# Nanobody design against a Staphylococcus HMA domain-containing protein

The target was an HMA domain-containing protein from Staphylococcus.

Target sequence: MQSKVIYIAELYNEKQKLQIEERLMKLYGVFKVSTDIEEGAIFVDFETPANLNNLEKEVYDLGYKIIY

Starting nanobody sequence: EVQLVESGGGVVQPGGSLRLSCAASGFTFSDYEMSWVRQAPGKGPEWVSSISAYLGMTLYADSVKGRFTISRDNSKNTLYLQMNSLRPEDTALYYCARDAGYYGPEANLLDFDHSSQGTLVTVSS

In silico complex, binder last:
Amino acid sequence: MQSKVIYIAELYNEKQKLQIEERLMKLYGVFKVSTDIEEGAIFVDFETPANLNNLEKEVYDLGYKIIY
Amino acid sequence: EVQLVESGGGVVQPGGSLRLSCAASGFTFSDYEMSWVRQAPGKGPEWVSSISAYLGMTLYADSVKGRFTISRDNSKNTLYLQMNSLRPEDTALYYCARDAGYYGPEANLLDFDHSSQGTLVTVSS
Repeated sequence: MQSKVIYIAELYNEKQKLQIEERLMKLYGVFKVSTDIEEGAIFVDFETPANLNNLEKEVYDLGYKIIY
Repeated sequence: EVQLVESGGGVVQPGGSLRLSCAASGFTFSDYEMSWVRQAPGKGPEWVSSISAYLGMTLYADSVKGRFTISRDNSKNTLYLQMNSLRPEDTALYYCARDAGYYGPEANLLDFDHSSQGTLVTVSS
């Protein structure tokens, strides 16, 4: 079990939060996703076969810029 | 030939309950995020609630959290809104809407490509 935070730009509203959470929850190995709109933060609890690279790829594919 | 037909509106006293239904046809209902929107007399549309296509994840406007429950039955192509503890400020035309499918920074709570005509909910004593 791993817990990581992905920070993104341009997170403004609850619709975006729902889209992000549903997309990441579809991945095998993801147990929980929550999003803080004010901080632009996506909190993910996961294990193999999920990994940070494929979580970030899904976020990128939704159109977000990840802040490293 | 997307069709959304709502029902269940009416007049109810404050503190009462109503259940709205929205029957969908002409598209694969299970593929779409669906929403309820309301419009009070003389005001613009106000987003009420949404339910996602895949996991059934729900969102609510702060004004209705804890009182309203959105749900869907994909086997019946039907969207529901259970409205409890109704208040006079909930009086509005309620309609269901299919999400337009925009993602990322352009996503918006009121971006719909189809909506129903609406059913009137009146909360008064």

All structures and binding outcomes here were predicted from models of the complex, not measured.

1. The first design carried E33D (residues are numbered sequentially along each chain). The binder's Glu33 had rested against Lys15 and Leu18 of a target helix and formed a salt bridge with that lysine. Computed binding was essentially unchanged, and the starting design was retained. The shorter Asp33 lost those contacts and sat near the like charge of target Glu22, so the contacts did not explain the even result.

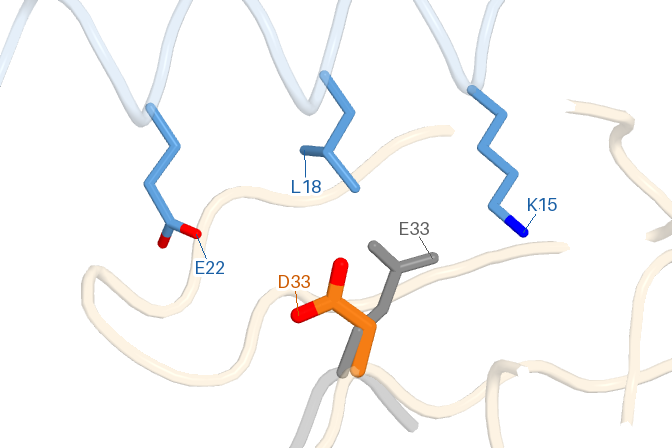
E33D, with the old side chain in gray, the new one in orange, and target Lys15, Leu18 and Glu22 in blue. These views use one predicted model apiece and draw its polar contacts as dashes; a bond that most other predictions lack is treated as absent in the text.

2. D99Q, P105N and A107Y changed the binder's long CDR3 loop. Asp99 had formed a salt bridge with target Lys15, Pro105 had lain against target Glu10 and Tyr64, and the Ala107 backbone had hydrogen-bonded to target Asn13. Computed binding went down, and the mutations were dropped. The complex could not be modelled reliably. Losing a charge pair, loosening the loop or adding a bulky ring could each have contributed.

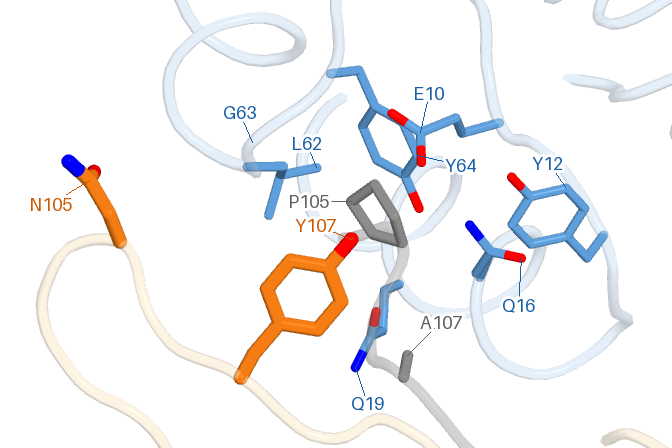
A107Y and P105N laid onto the earlier pose, with target residues including Glu10, Gln16, Gln19 and Tyr64.

3. N108H replaced a binder asparagine that only grazed target Lys15. Computed binding held about level, so the start remained the best design so far. His108 brushed target Asn13 and Lys15, suggesting that one marginal contact had been traded for another.

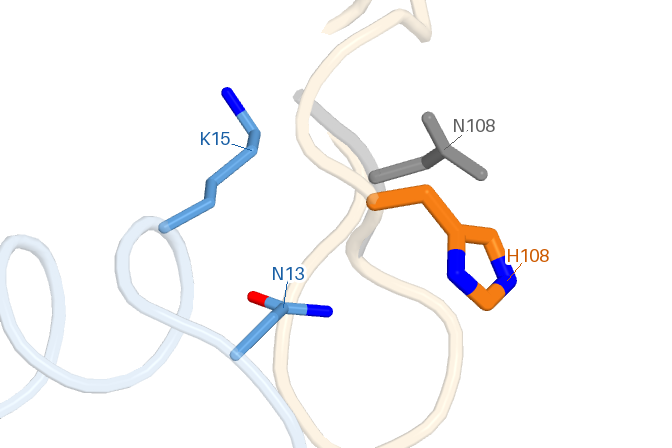
N108H beside target Asn13 and Lys15.

4. This design paired L59V with D111S. The binder's Leu59 had packed against target Glu14 and Leu18, while Asp111 had made no lasting contact. Computed binding went up sharply, and both mutations were carried forward. Val59 kept both partners and added target Lys17, and Ser111 lightly touched target Lys15. Binder Trp47, Met57 and Pro105 gained contacts with target Glu14, Met25 and Gly63, respectively. The smaller valine may have let the helix settle closer, although removing the charge at 111 could also have mattered.

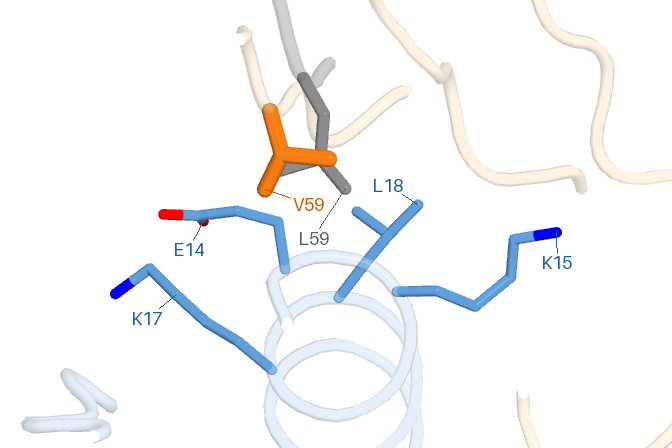
L59V with target Glu14, Lys15, Lys17 and Leu18.

5. L55P was combined with the reversal V59L. Binder Leu55 had contacted target Glu22, Met25 and Lys26, with a hydrogen bond from its backbone to Glu22, and Val59 had met target Glu14, Lys17 and Leu18. Computed binding fell steeply, and neither mutation was kept. No dependable pose emerged. Proline has no backbone NH to donate and may have broken the bond to Glu22, while the returning leucine may have undone some of the previous gain.

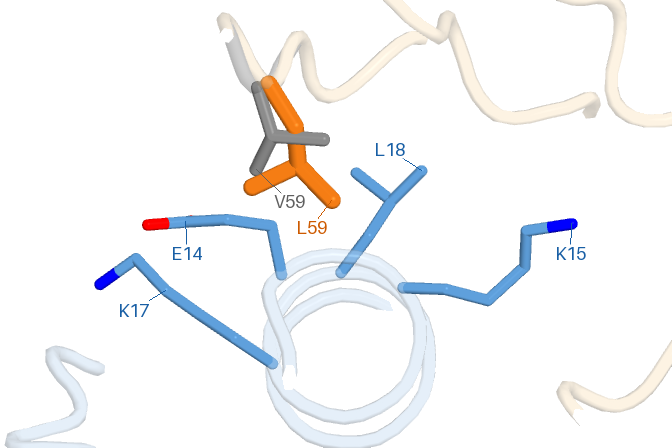
V59L placed on the earlier pose, near target Glu14, Lys15, Lys17 and Leu18.

6. S52Y, Y54R and S111W came together. Binder Ser52 had nestled against target Leu18 and Glu22, hydrogen-bonding to the latter. Tyr54 had lain on target Glu22 and Lys26, with its backbone also bonded to Glu22, and Ser111 had skimmed target Lys15. The result was a large drop in computed binding, and the design was set aside. Its placement was uncertain, but a tyrosine ring plausibly needed more room than the serine site offered.

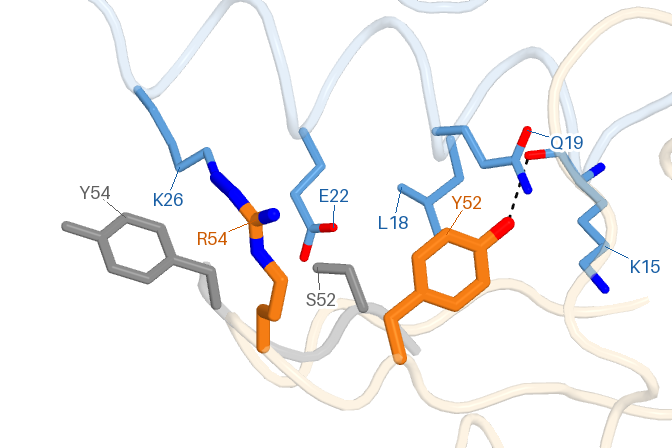
S52Y and Y54R with target residues including Leu18, Glu22 and Lys26.

7. S52R and N108Q altered two hydrogen-bonding residues of the binder: Ser52 had bonded to target Glu22, and the Asn108 backbone by now bonded to target Lys15. Computed binding went far down, and both were discarded. The model gave no clear arrangement of the two chains. Arginine could in principle pair with glutamate, but its length probably counted against it so close to the helix.

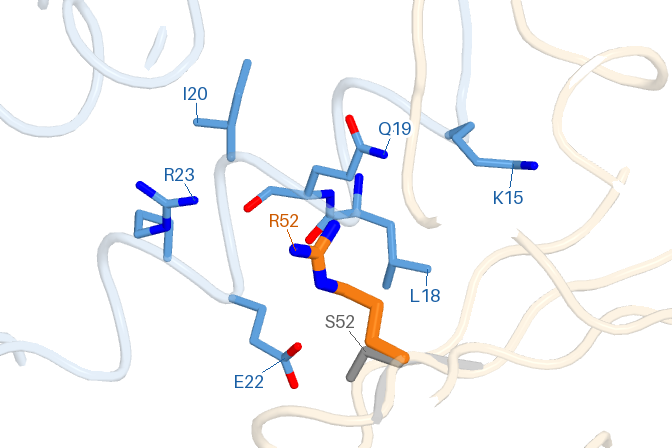
S52R overlaid on the earlier pose, with target residues including Leu18, Gln19, Glu22 and Arg23.

8. N108H was tried again, this time in a binder carrying Val59 and Ser111, where the Asn108 backbone bonded to target Lys15. Computed binding went up, making this the best design so far. His108 kept that bond, and binder Leu109 lost a contact with target Glu14, so the contacts offered no clear reason for the gain. The contrast with design 3 suggested that the histidine's value depended on the mutations around it.

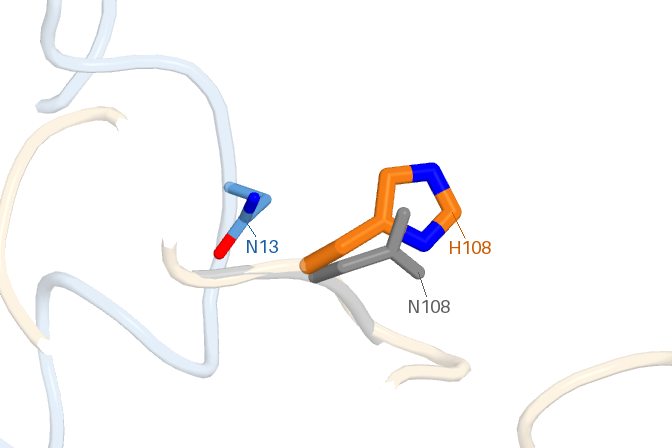
N108H next to target Asn13.

9. S50T and L55V introduced two beta-branched side chains. Binder Ser50 had only just reached target Lys15 and Leu18, whereas Leu55 had packed against target Glu22 and Met25. Computed binding dropped substantially, and the pair was not adopted. Thr50 met Leu18, while Val55 kept its packing and backbone bond to Glu22 but lost Met25. Binder Glu33 stopped packing against Lys15 and lay near the negative Glu22, and binder Ser52 lost its packing on Glu22. Either valine's shorter reach or a shift caused by threonine could have been responsible.

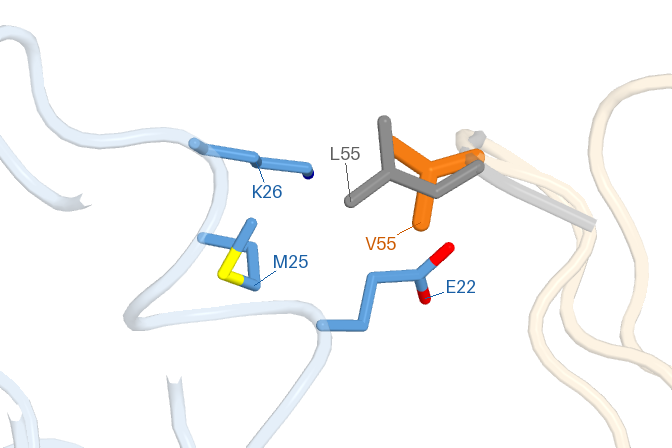
L55V with target Glu22, Met25 and Lys26.

10. This design combined S52N, L55G and A107G. Binder Ser52 and Leu55 had both hydrogen-bonded to target Glu22 and had touched target Leu18 and Met25, respectively, while the Ala107 backbone had bonded to target Asn13. Computed binding went down heavily, and none was retained. Without a trustworthy pose, lost leucine packing, more flexible loops and a poorer fit at 52 all remained possible causes.

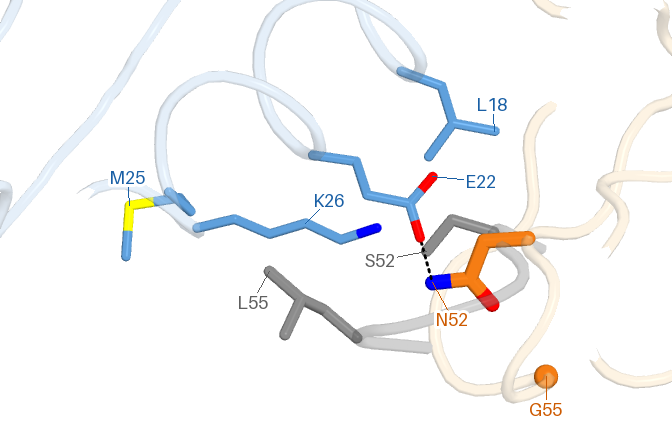
S52N and L55G with target Leu18, Glu22, Met25 and Lys26.

11. E33P, S52R and L55P changed three binder residues along the target helix. Glu33 had paired with target Lys15, and Ser52 and Leu55 had held target Glu22 while touching Leu18 and Met25 on either side of it. A steep fall in computed binding followed, leaving the best design so far in place. The binder found no convincing position, perhaps because polar contacts at both ends of this stretch were disturbed at once.

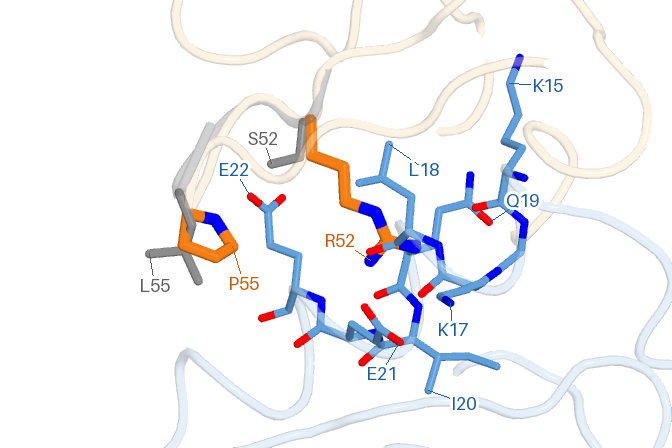
S52R and L55P laid onto the earlier pose, along target Lys15 through Glu22.

12. L55R was made alone, replacing the binder leucine that lay against target Glu22 and Met25 and bonded to Glu22 through its backbone. Computed binding went down by a wide margin, so leucine stayed. Arg55 formed a hydrogen bond to the backbone of Met25 but lost the packing and the bond to Glu22. The site appeared to favor a nonpolar side chain over a positive one, despite the nearby glutamate.

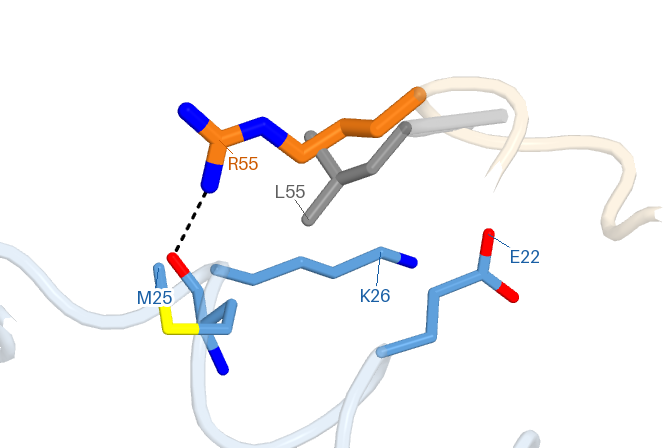
L55R beside target Glu22, Met25 and Lys26.

13. S50K was paired with Y54L. Binder Ser50 had sat at the fringe of target Lys15 and Leu18, and Tyr54 had covered target Glu22 and Lys26, with a backbone bond to Glu22. Computed binding fell markedly, and both mutations were dropped. No reliable complex was predicted. A lysine near target Lys15 could have brought crowding and repulsion, and leucine may have been a poor substitute for a flat ring.

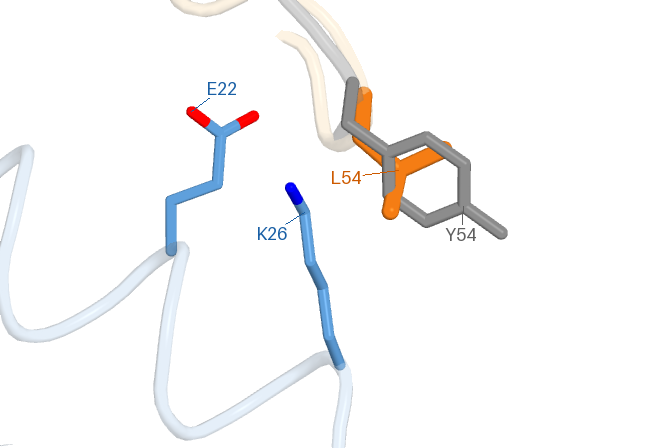
Y54L with target Glu22 and Lys26.

14. T58Y and G104V enlarged two binder residues. Thr58 had scarcely met target Leu18, while the Gly104 backbone had hydrogen-bonded to target Gln16 and to the backbone of target Leu62. Computed binding went down greatly, and the design was abandoned. Its pose was unresolved. Glycine permits tight turns and close backbone approaches, which valine may have prevented, though the tyrosine's effect was not separated.

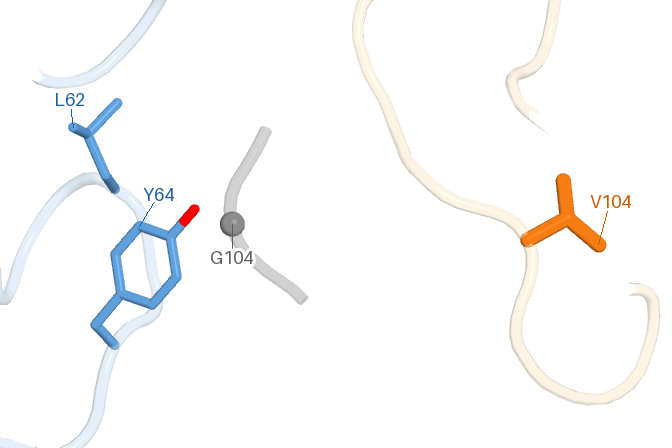
G104V placed on the earlier pose, near target Leu62 and Tyr64.

15. S35F accompanied M57D. Binder Ser35 had made glancing contact with target Lys15, and Met57 had stretched across target Glu21 and Glu22. The loss in computed binding was large, and neither was kept. Phe35 found no stable partner, and Asp57 merely brushed target Leu18. Binder Glu33 and Ser52 lost some packing, and His108 lost its bond to target Lys15. Repulsion between the new aspartate and the two target glutamates was a likely contributor.

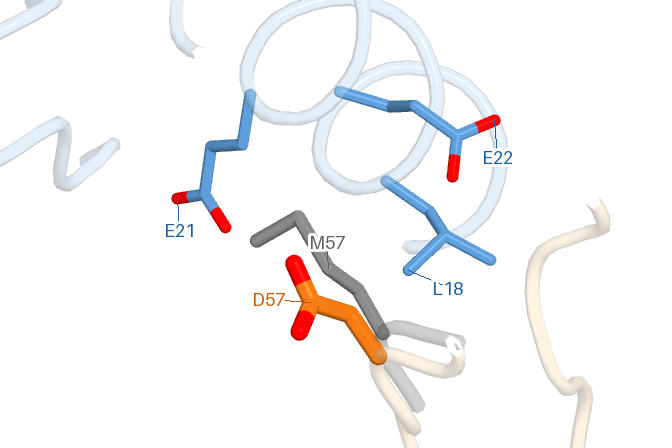
M57D with target Leu18, Glu21 and Glu22.

16. F112E replaced a binder phenylalanine that had hardly touched target Lys15. Computed binding went down sharply, and Phe112 was retained. The binder could not be placed with confidence, and so faint an original contact did not explain the loss. The ring may have supported the base of CDR3 from within the nanobody, a role that a charged side chain would fill poorly.

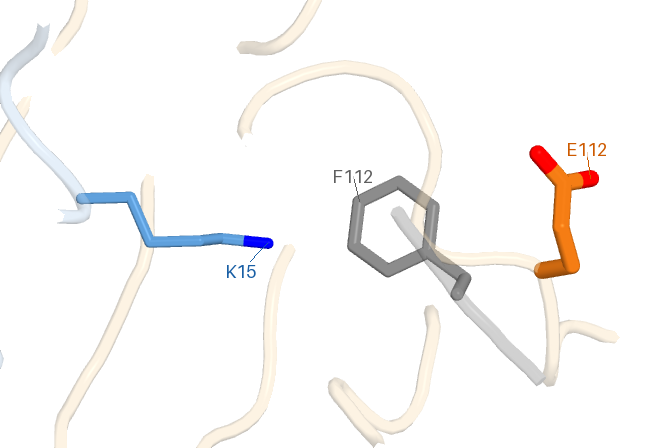
F112E overlaid on the earlier pose, with target Lys15.

17. Y54F, G56A and A107N were made together. Binder Tyr54 had rested on target Glu22 and Lys26, Gly56 had grazed Glu22, and Ala107 had offered only its backbone bond to target Asn13. Computed binding rose, and all three were carried forward. Phe54 and Ala56 reproduced the old contacts. Asn107 kept the Asn13 bond, added one to the backbone of target Lys15, and packed against Lys15 and Gln19. Binder Trp47 also reached Lys15 and the Gly104 backbone bonded to Gln19, while binder Glu33 and Pro105 lost packing on target Lys15 and Gly63, respectively. The asparagine's extra contacts were a plausible source of the gain, but it was not tested alone.

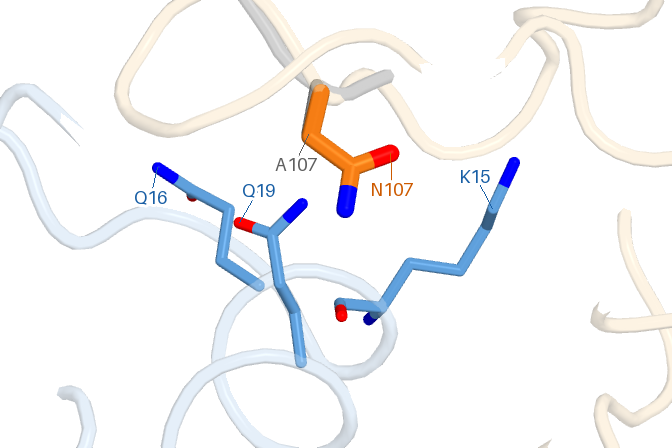
A107N with target Lys15, Gln16 and Gln19.

18. This design carried I51V, S52P and G104I. Binder Ile51 had lightly touched target Leu18, Ser52 had bonded to target Glu22, and the Gly104 backbone had bonded to target Gln16, Gln19 and Leu62. Computed binding fell a long way, and the mutations were not adopted. No credible pose was obtained. Proline removed the serine hydroxyl and isoleucine added bulk where the backbones met, either of which could have disrupted the fit.

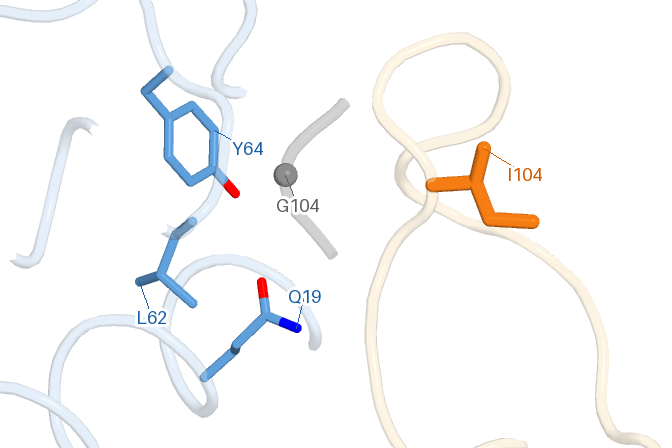
G104I laid onto the earlier pose, with target Gln19, Leu62 and Tyr64.

The best design overall was design 17, which carried Y54F, G56A, L59V, A107N, N108H and D111S. Its computed binding was far above that of the start, and its interface was predicted with confidence.

Final nanobody sequence: EVQLVESGGGVVQPGGSLRLSCAASGFTFSDYEMSWVRQAPGKGPEWVSSISAFLAMTVYADSVKGRFTISRDNSKNTLYLQMNSLRPEDTALYYCARDAGYYGPENHLLSFDHSSQGTLVTVSS

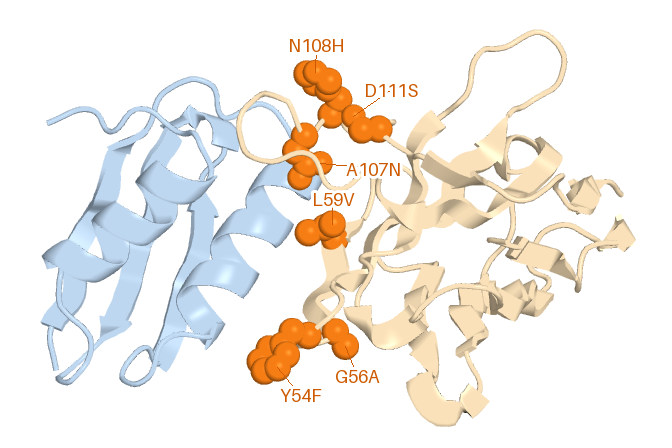
The whole final complex, with the target in pale blue, the binder in pale orange and the side chains that differ from the start as orange spheres.

The predictions favored a binder that fitted closely along the target helix from Glu14 to Lys26. Target Glu22 took hydrogen bonds from binder Ser52 and the backbones of residues 54 and 55. Around it, the preferred binder side chains were a small hydroxyl at 52, an aromatic ring at 54, a leucine at 55 that reached target Met25, and an uncharged methionine at 57. A compact valine at 59, with Trp47 nearby, covered the target's Glu14 end.

In CDR3, the predictions favored an acid at 99 to pair with target Lys15, glycine at 104 for backbone bonding, and Tyr103 and Pro105 against target Leu62 and Tyr64. Asparagine at 107 and histidine at 108 suited the region around target Asn13 and Lys15, although histidine helped only after other mutations were in place.

The clearest things to avoid were arginine at binder position 55 and glutamate at 112, each of which greatly lowered computed binding alone. Replacing Ser52 or Gly104, putting proline or a shorter residue at 55, and placing an acid at 57 were also disfavored, though that evidence came only from combined mutations.